User: What surface does this 80-residue minibinder cover on its target, a bacterial thioesterase domain-containing protein?

Target: MIWKQEFTLEGIQQICQNTLVDHLDIVFTDFGDNYLEATMPVDHRTVQPARLLHGGASVALAETIGSVASQLCIPNIETHMAVGVEINANHLRSATRGRVSGRATPLRIGRKLHIWEIRITDEKERLICVSRLTIAVVQRS

Starting binder: QLSVKFVKDSARERIKAAKARPGDADVSKILVARLKHMVKTNTLRKEILGDPEFQALEKELKQVIKENAELAKKLAAAAQ

Expert: It covers a stretch of strands, including target V27, T29, D30, F31, E37, T39 and R99, bordered by helical L9 and E10 and acidic loop residues D25 and E123. The binder meets this surface with its first two helices and the loop between them. Every structure and binding effect described here is computed, not measured.

User: Before I order R21->Y, does it hurt binding?

Expert: Yes, predicted binding suffers badly. Binder R21, in the connecting loop, forms a salt bridge with target D25 and rests against target V27, though near the like charge of R99. Tyrosine cannot keep that bridge, which may explain the loss, but the variant has no reliable pose to inspect. The start remains the working design.

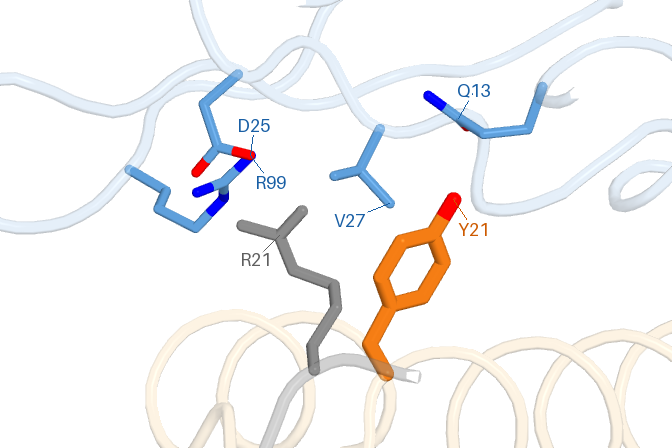
R21->Y near target Q13, D25, V27 and R99, with the old side chain gray, the new one orange and target residues blue. Each close-up shows one of several predicted models, with close polar atoms joined by dashes; a bond that most other predictions lack is treated as absent in the text.

User: Were the binder to carry E13->M, how would it fare?

Expert: Much worse, by prediction, so E13 stays. From the first helix, this glutamate touches target T8 and L9 and hydrogen-bonds to the backbone of L9 and E10. The variant cannot be placed with confidence, so it is only an inference that methionine lacks a needed polar anchor.

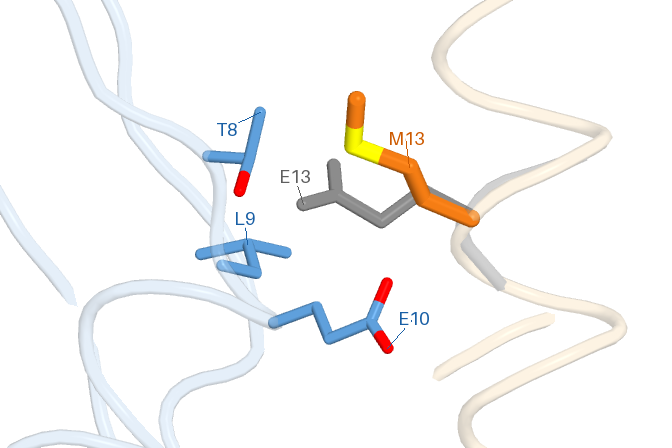
E13->M laid onto the earlier pose, beside target T8, L9 and E10.

User: Rate D26->E as a substitution.

Expert: Most likely very harmful, and it is not kept. Binder D26, in the second helix, lies against target R99 and near the like charge of E123. Glutamate keeps the charge and adds just one methylene, yet no dependable binding arrangement emerges. The contacts don't explain so large an effect.

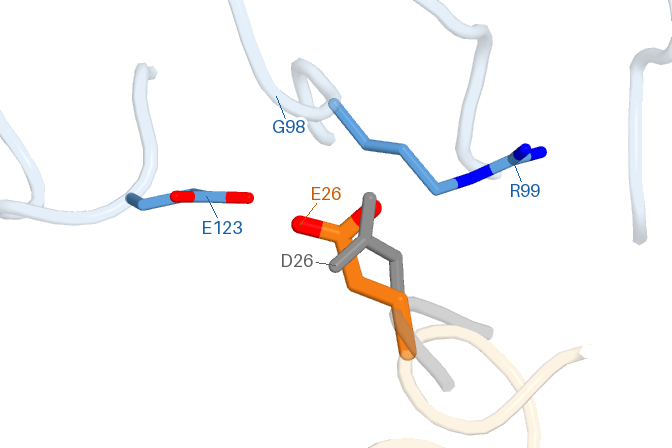
D26->E with target G98, R99 and E123.

User: Classify binder V27->L as affinity-enhancing, affinity-reducing or neutral.

Expert: Strongly affinity-enhancing, as predicted. The second-helix valine touches target V27 and R99; leucine keeps only R99, and the binder shifts. Binder S10 gains a hydrogen bond to target D30, and binder F6 moves from target F31 to D33. Binder E13 loses target T8 and its bond to the L9 backbone, and nears the charge of E10. The longer side chain may help by reseating the whole interface. L27 joins the working design.

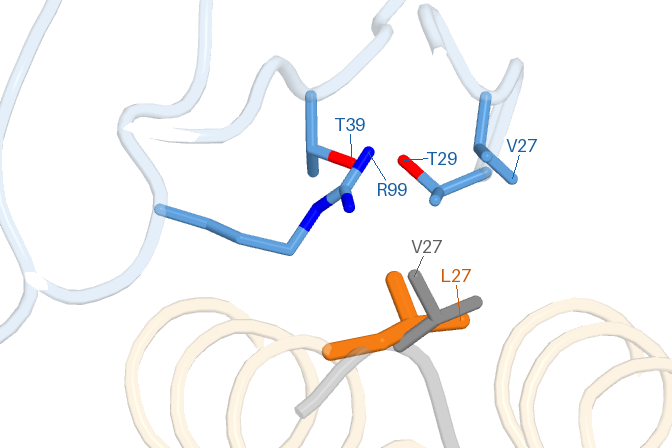
Binder V27->L with target V27, T29, T39 and R99.

User: Would K29->Y cost me any binding?

Expert: Yes, a great deal in the prediction, so K29 stays. Both side chains reach from the second helix to target E123, but with tyrosine, binder A33 loses its contact with E123 and binder R34 stops packing against target E37. The bulky ring may keep this helix from settling closely.

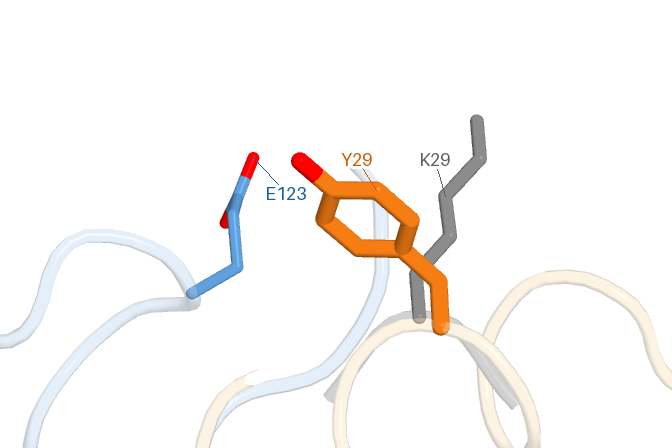
K29->Y beside target E123.

User: How would E13->R/A17->V/I65->A fare against the working design?

Expert: Likely better, and all three are carried forward. Binder R13 keeps the contacts with target L9 and F31, removes the repulsion with E10, and adds a salt bridge to D30 and a hydrogen bond to the F31 backbone. One turn along, V17 rests on target T29, which alanine only grazes. Position 65, in the fourth helix, has no lasting target contact either way. Arginine's chemistry suits this acidic patch, but the step isolates none of the substitutions.

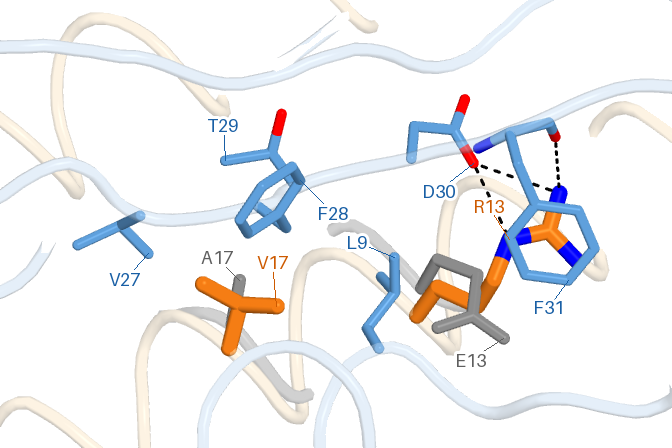
E13->R/A17->V with target L9, V27, F28, T29, D30 and F31.

User: How do you rate D26->A?

Expert: Neutral, most likely, so D26 stays. Alanine sits against target G98 and R99 just as aspartate does. The negative charge therefore seems dispensable here, and glutamate's poor result in the starting design may have more to do with its length.

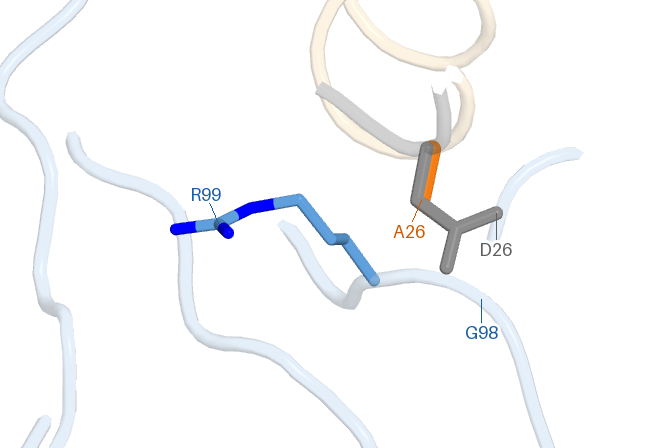
D26->A with target G98 and R99.

User: Is F6->Q affinity-enhancing, affinity-reducing or neutral?

Expert: Affinity-enhancing, by prediction. Early in the first helix, phenylalanine lies against target G32 and Y35; glutamine trades that packing for a hydrogen bond to target D33. An amide plausibly suits this acidic loop better than a nonpolar ring does. Q6 enters the working design.

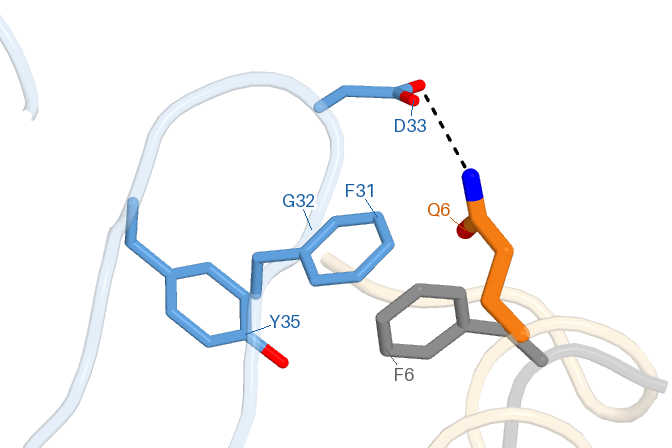
F6->Q with target F31, G32, D33 and Y35.

User: Before K16->S goes on the order sheet, does it hurt binding?

Expert: No, it is predicted to be essentially neutral. Binder K16, in the first helix, touches target E10 and forms a salt bridge with it, while serine makes no persistent contact. That bridge apparently adds little, as is common when water competes for both charges. K16 is retained.

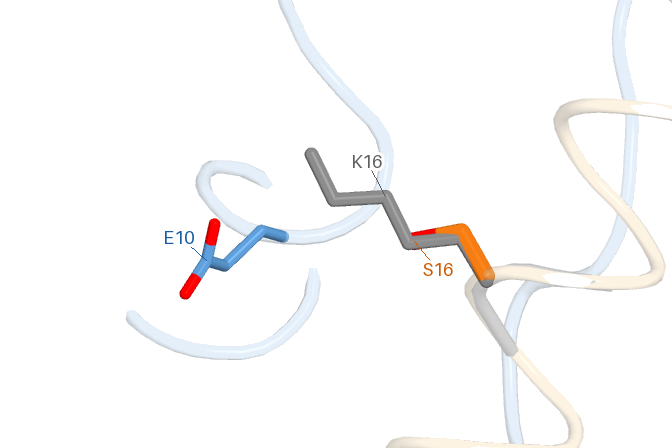
K16->S beside target E10.

User: Suppose the binder carries R34->N. How does it compare?

Expert: Likely on par with the working design, which keeps R34. This second-helix arginine bridges to target E37 and E125 and touches S101, but also sits near the positive R103. Asparagine instead hydrogen-bonds to S101. The new bond and the relief from repulsion may offset the lost bridges.

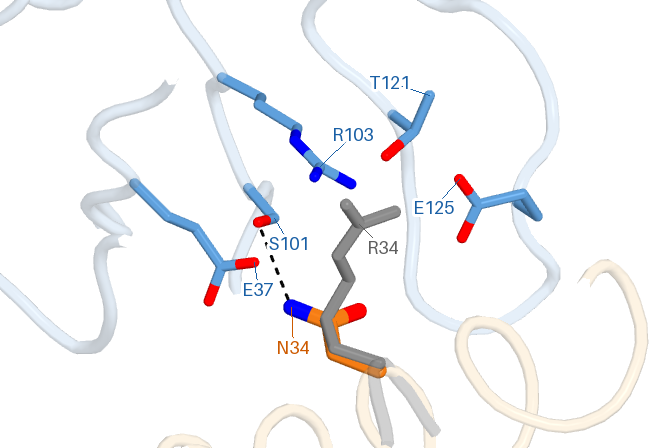
R34->N with target E37, S101, R103, T121 and E125.

User: Rate L27->Q for its effect on binding.

Expert: Predicted neutral, so L27 stays. Leucine contacts target V27 and R99, whereas glutamine both touches and hydrogen-bonds to target T39 and R99, and binder R21 picks up target V27. Since leucine and glutamine both extend farther than valine, reach may matter more here than hydrophobicity.

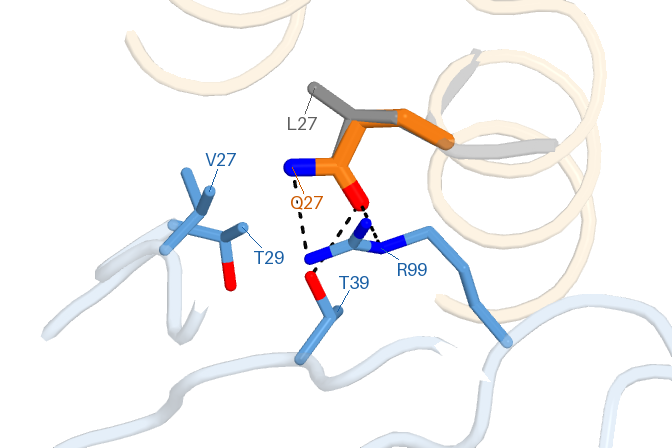
L27->Q with target V27, T29, T39 and R99.

User: How would you classify R14->Y?

Expert: Neutral for predicted affinity, and not adopted. Binder R14, in the first helix, forms salt bridges with target D30 and E37. Tyrosine lies across target T29, D30 and E37 and hydrogen-bonds to E37, while some packing elsewhere rearranges. Broader contact and a hydroxyl seem able to stand in for the charge.

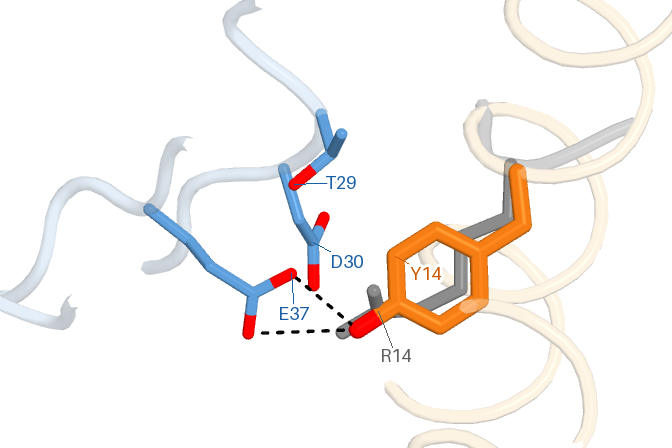
R14->Y with target T29, D30 and E37.

User: And if I order R14->H, does binding suffer?

Expert: No, it is expected to stay about level. Histidine gives up the salt bridges but still touches target D30 and hydrogen-bonds to it. Binder L27 gains target T39, and binder L2 loses target Y35. A hydrogen-bonding partner for these acids may be enough. The working design keeps R14.

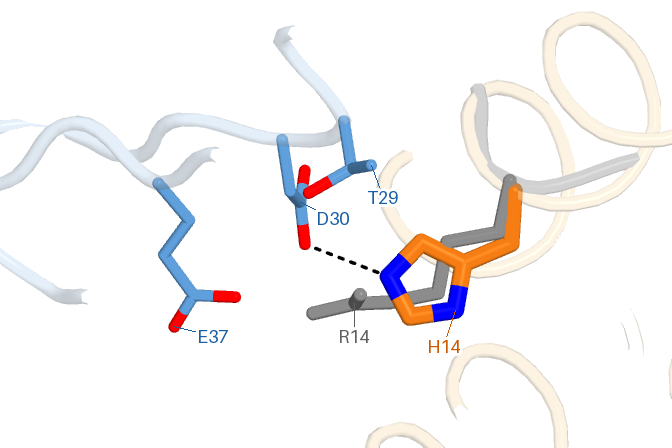
R14->H with target T29, D30 and E37.

User: Were the binder to carry A33->L, how would it do?

Expert: Likely about the same, so A33 stays. Either side chain meets target E123 from the second helix. With leucine, binder D26 comes near that same negative charge and binder L2 loses target Y35. The extra bulk finds no new partner.

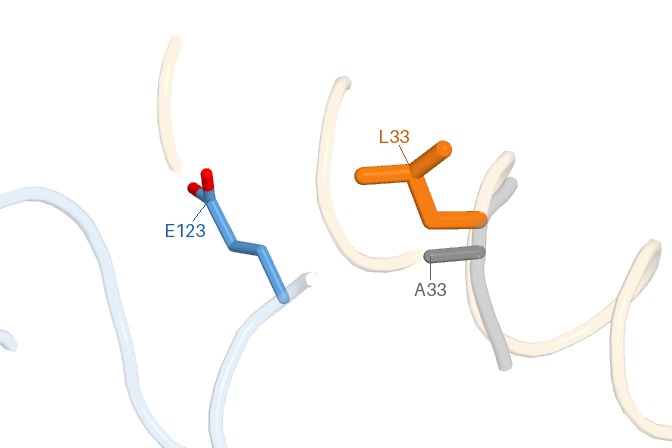
A33->L beside target E123.

User: Rate the combination R13->T/D26->Q/M38->N.

Expert: Very harmful, most likely, and none is kept. Threonine only brushes target L9, T29 and D30, losing arginine's packing, its D30 salt bridge and its bond to the F31 backbone. Binder Q26 keeps target G98 and R99. In the second helix, N38 hydrogen-bonds to target R103, whereas methionine skims D30 and Y35. Losing R13 is a plausible cause, though this step cannot separate the three.

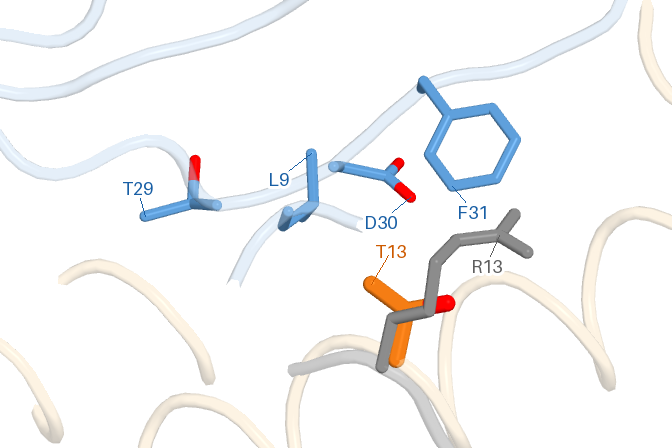
R13->T with target L9, T29, D30 and F31.

User: Does G50->K enhance affinity, reduce it or leave it alone?

Expert: It leaves predicted affinity about the same. Position 50 is in the binder's third helix, where neither glycine nor lysine holds a contact with the target, so the added charge presumably has nothing to act on. G50 remains.

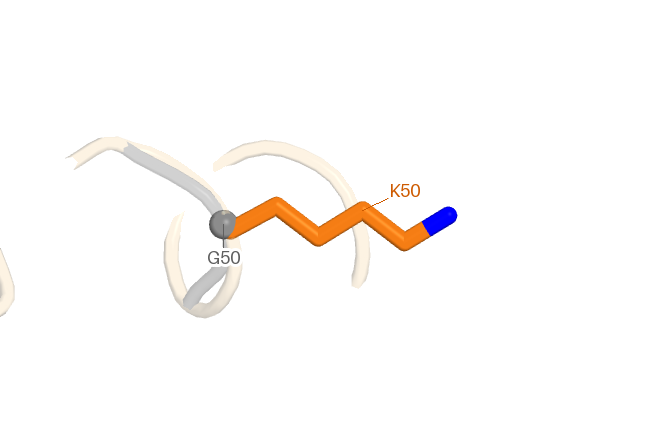
G50->K, with no target residue close enough to draw.

User: Would ordering R13->K/I30->Y/L31->R set binding back?

Expert: Yes, severely in the prediction, so the working design is unchanged. Binder R13 engages target L9, D30 and F31. In the second helix, I30 nestles among target R99, V100, S101 and E123, and L31 covers target T29. The variant has no trustworthy pose. Lysine may not reproduce arginine's hydrogen bonding, tyrosine may crowd its site, and arginine may bury a charge, but the blame cannot be assigned.

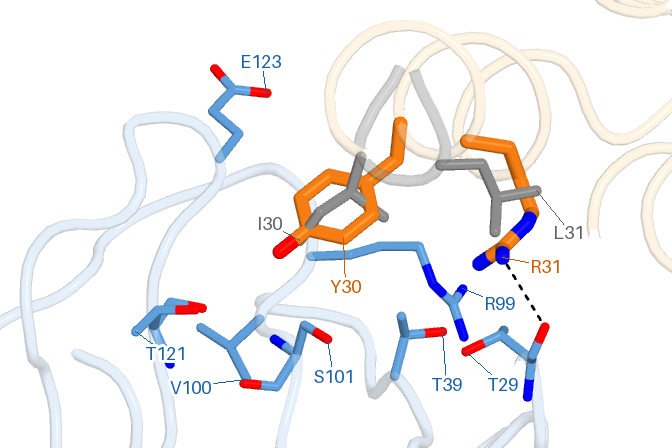
I30->Y/L31->R with target T29, T39, R99, V100, S101, T121 and E123.

User: How would the binder fare with R13->F alone?

Expert: Likely worse, so R13 stays. Phenylalanine touches target L9, E10 and Q13, but loses the D30 salt bridge and the bond to the F31 backbone. The binder shifts and gains contacts elsewhere, including a bond from its R14 to the target T29 backbone, while its Q6 and S10 lose their bonds to target D33 and D30. This suggests that packing alone cannot replace arginine's polar contacts.

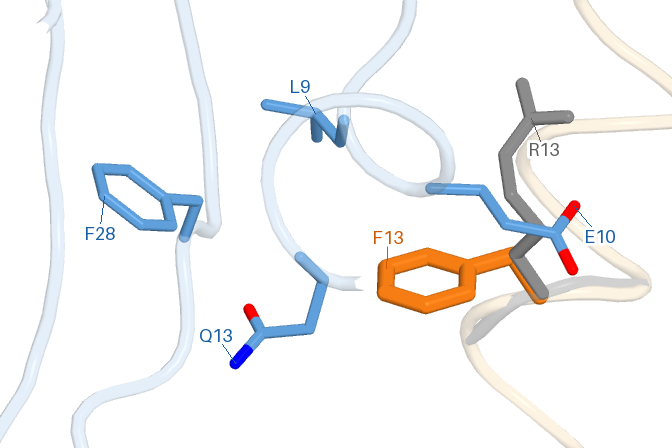
R13->F, with the old binder laid onto the new pose, near target L9, E10, Q13 and F28.

User: What is your rating of A33->N?

Expert: Neutral, most likely, and A33 is kept. Alanine rests against target E123, while asparagine hydrogen-bonds to that residue's backbone. Together with the leucine result, this points to a tolerant position.

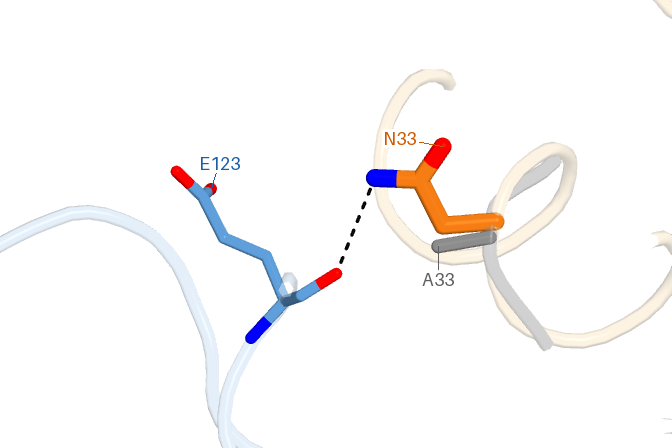
A33->N beside target E123.

User: Which design ranks best overall?

Expert: The one carrying F6->Q/E13->R/A17->V/V27->L/I65->A. It is predicted to bind far better than the start, with a confidently modelled interface.

Its sequence: QLSVKQVKDSARRRIKVAKARPGDADLSKILVARLKHMVKTNTLRKEILGDPEFQALEKELKQVAKENAELAKKLAAAAQ

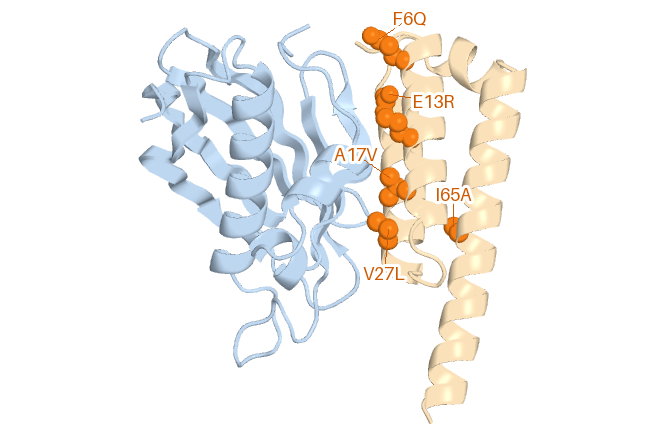
The whole final complex, with the target pale blue, the binder pale orange and side chains that differ from the start as orange spheres.

User: So what does this target want from a binder?

Expert: The predictions favor a first helix that offers polar partners to the target's acidic patch: glutamine at binder position 6 for target D33, serine at 10 for D30, and arginine at 13 for D30 and the F31 backbone. Position 14 accepts arginine, tyrosine or histidine, each able to bond to a nearby acid. In the loop, they favor keeping R21 opposite target D25.

For packing, the favored design sets binder V17 and L31 over target T29, and binder I30 against target R99 through S101, although none of these is tested alone. Binder position 27 does best with a side chain longer than valine, either leucine or glutamine. Positions 16, 33, 34 and 50 tolerate the substitutions tried, and 26 accepts alanine.

The predictions argue against methionine or phenylalanine at 13, tyrosine at 21 or 29, glutamate at 26 in the starting design, and both combinations that remove R13. An extra hydrogen bond or more bulk does not reliably help, so judge each substitution by how the whole binder is predicted to sit.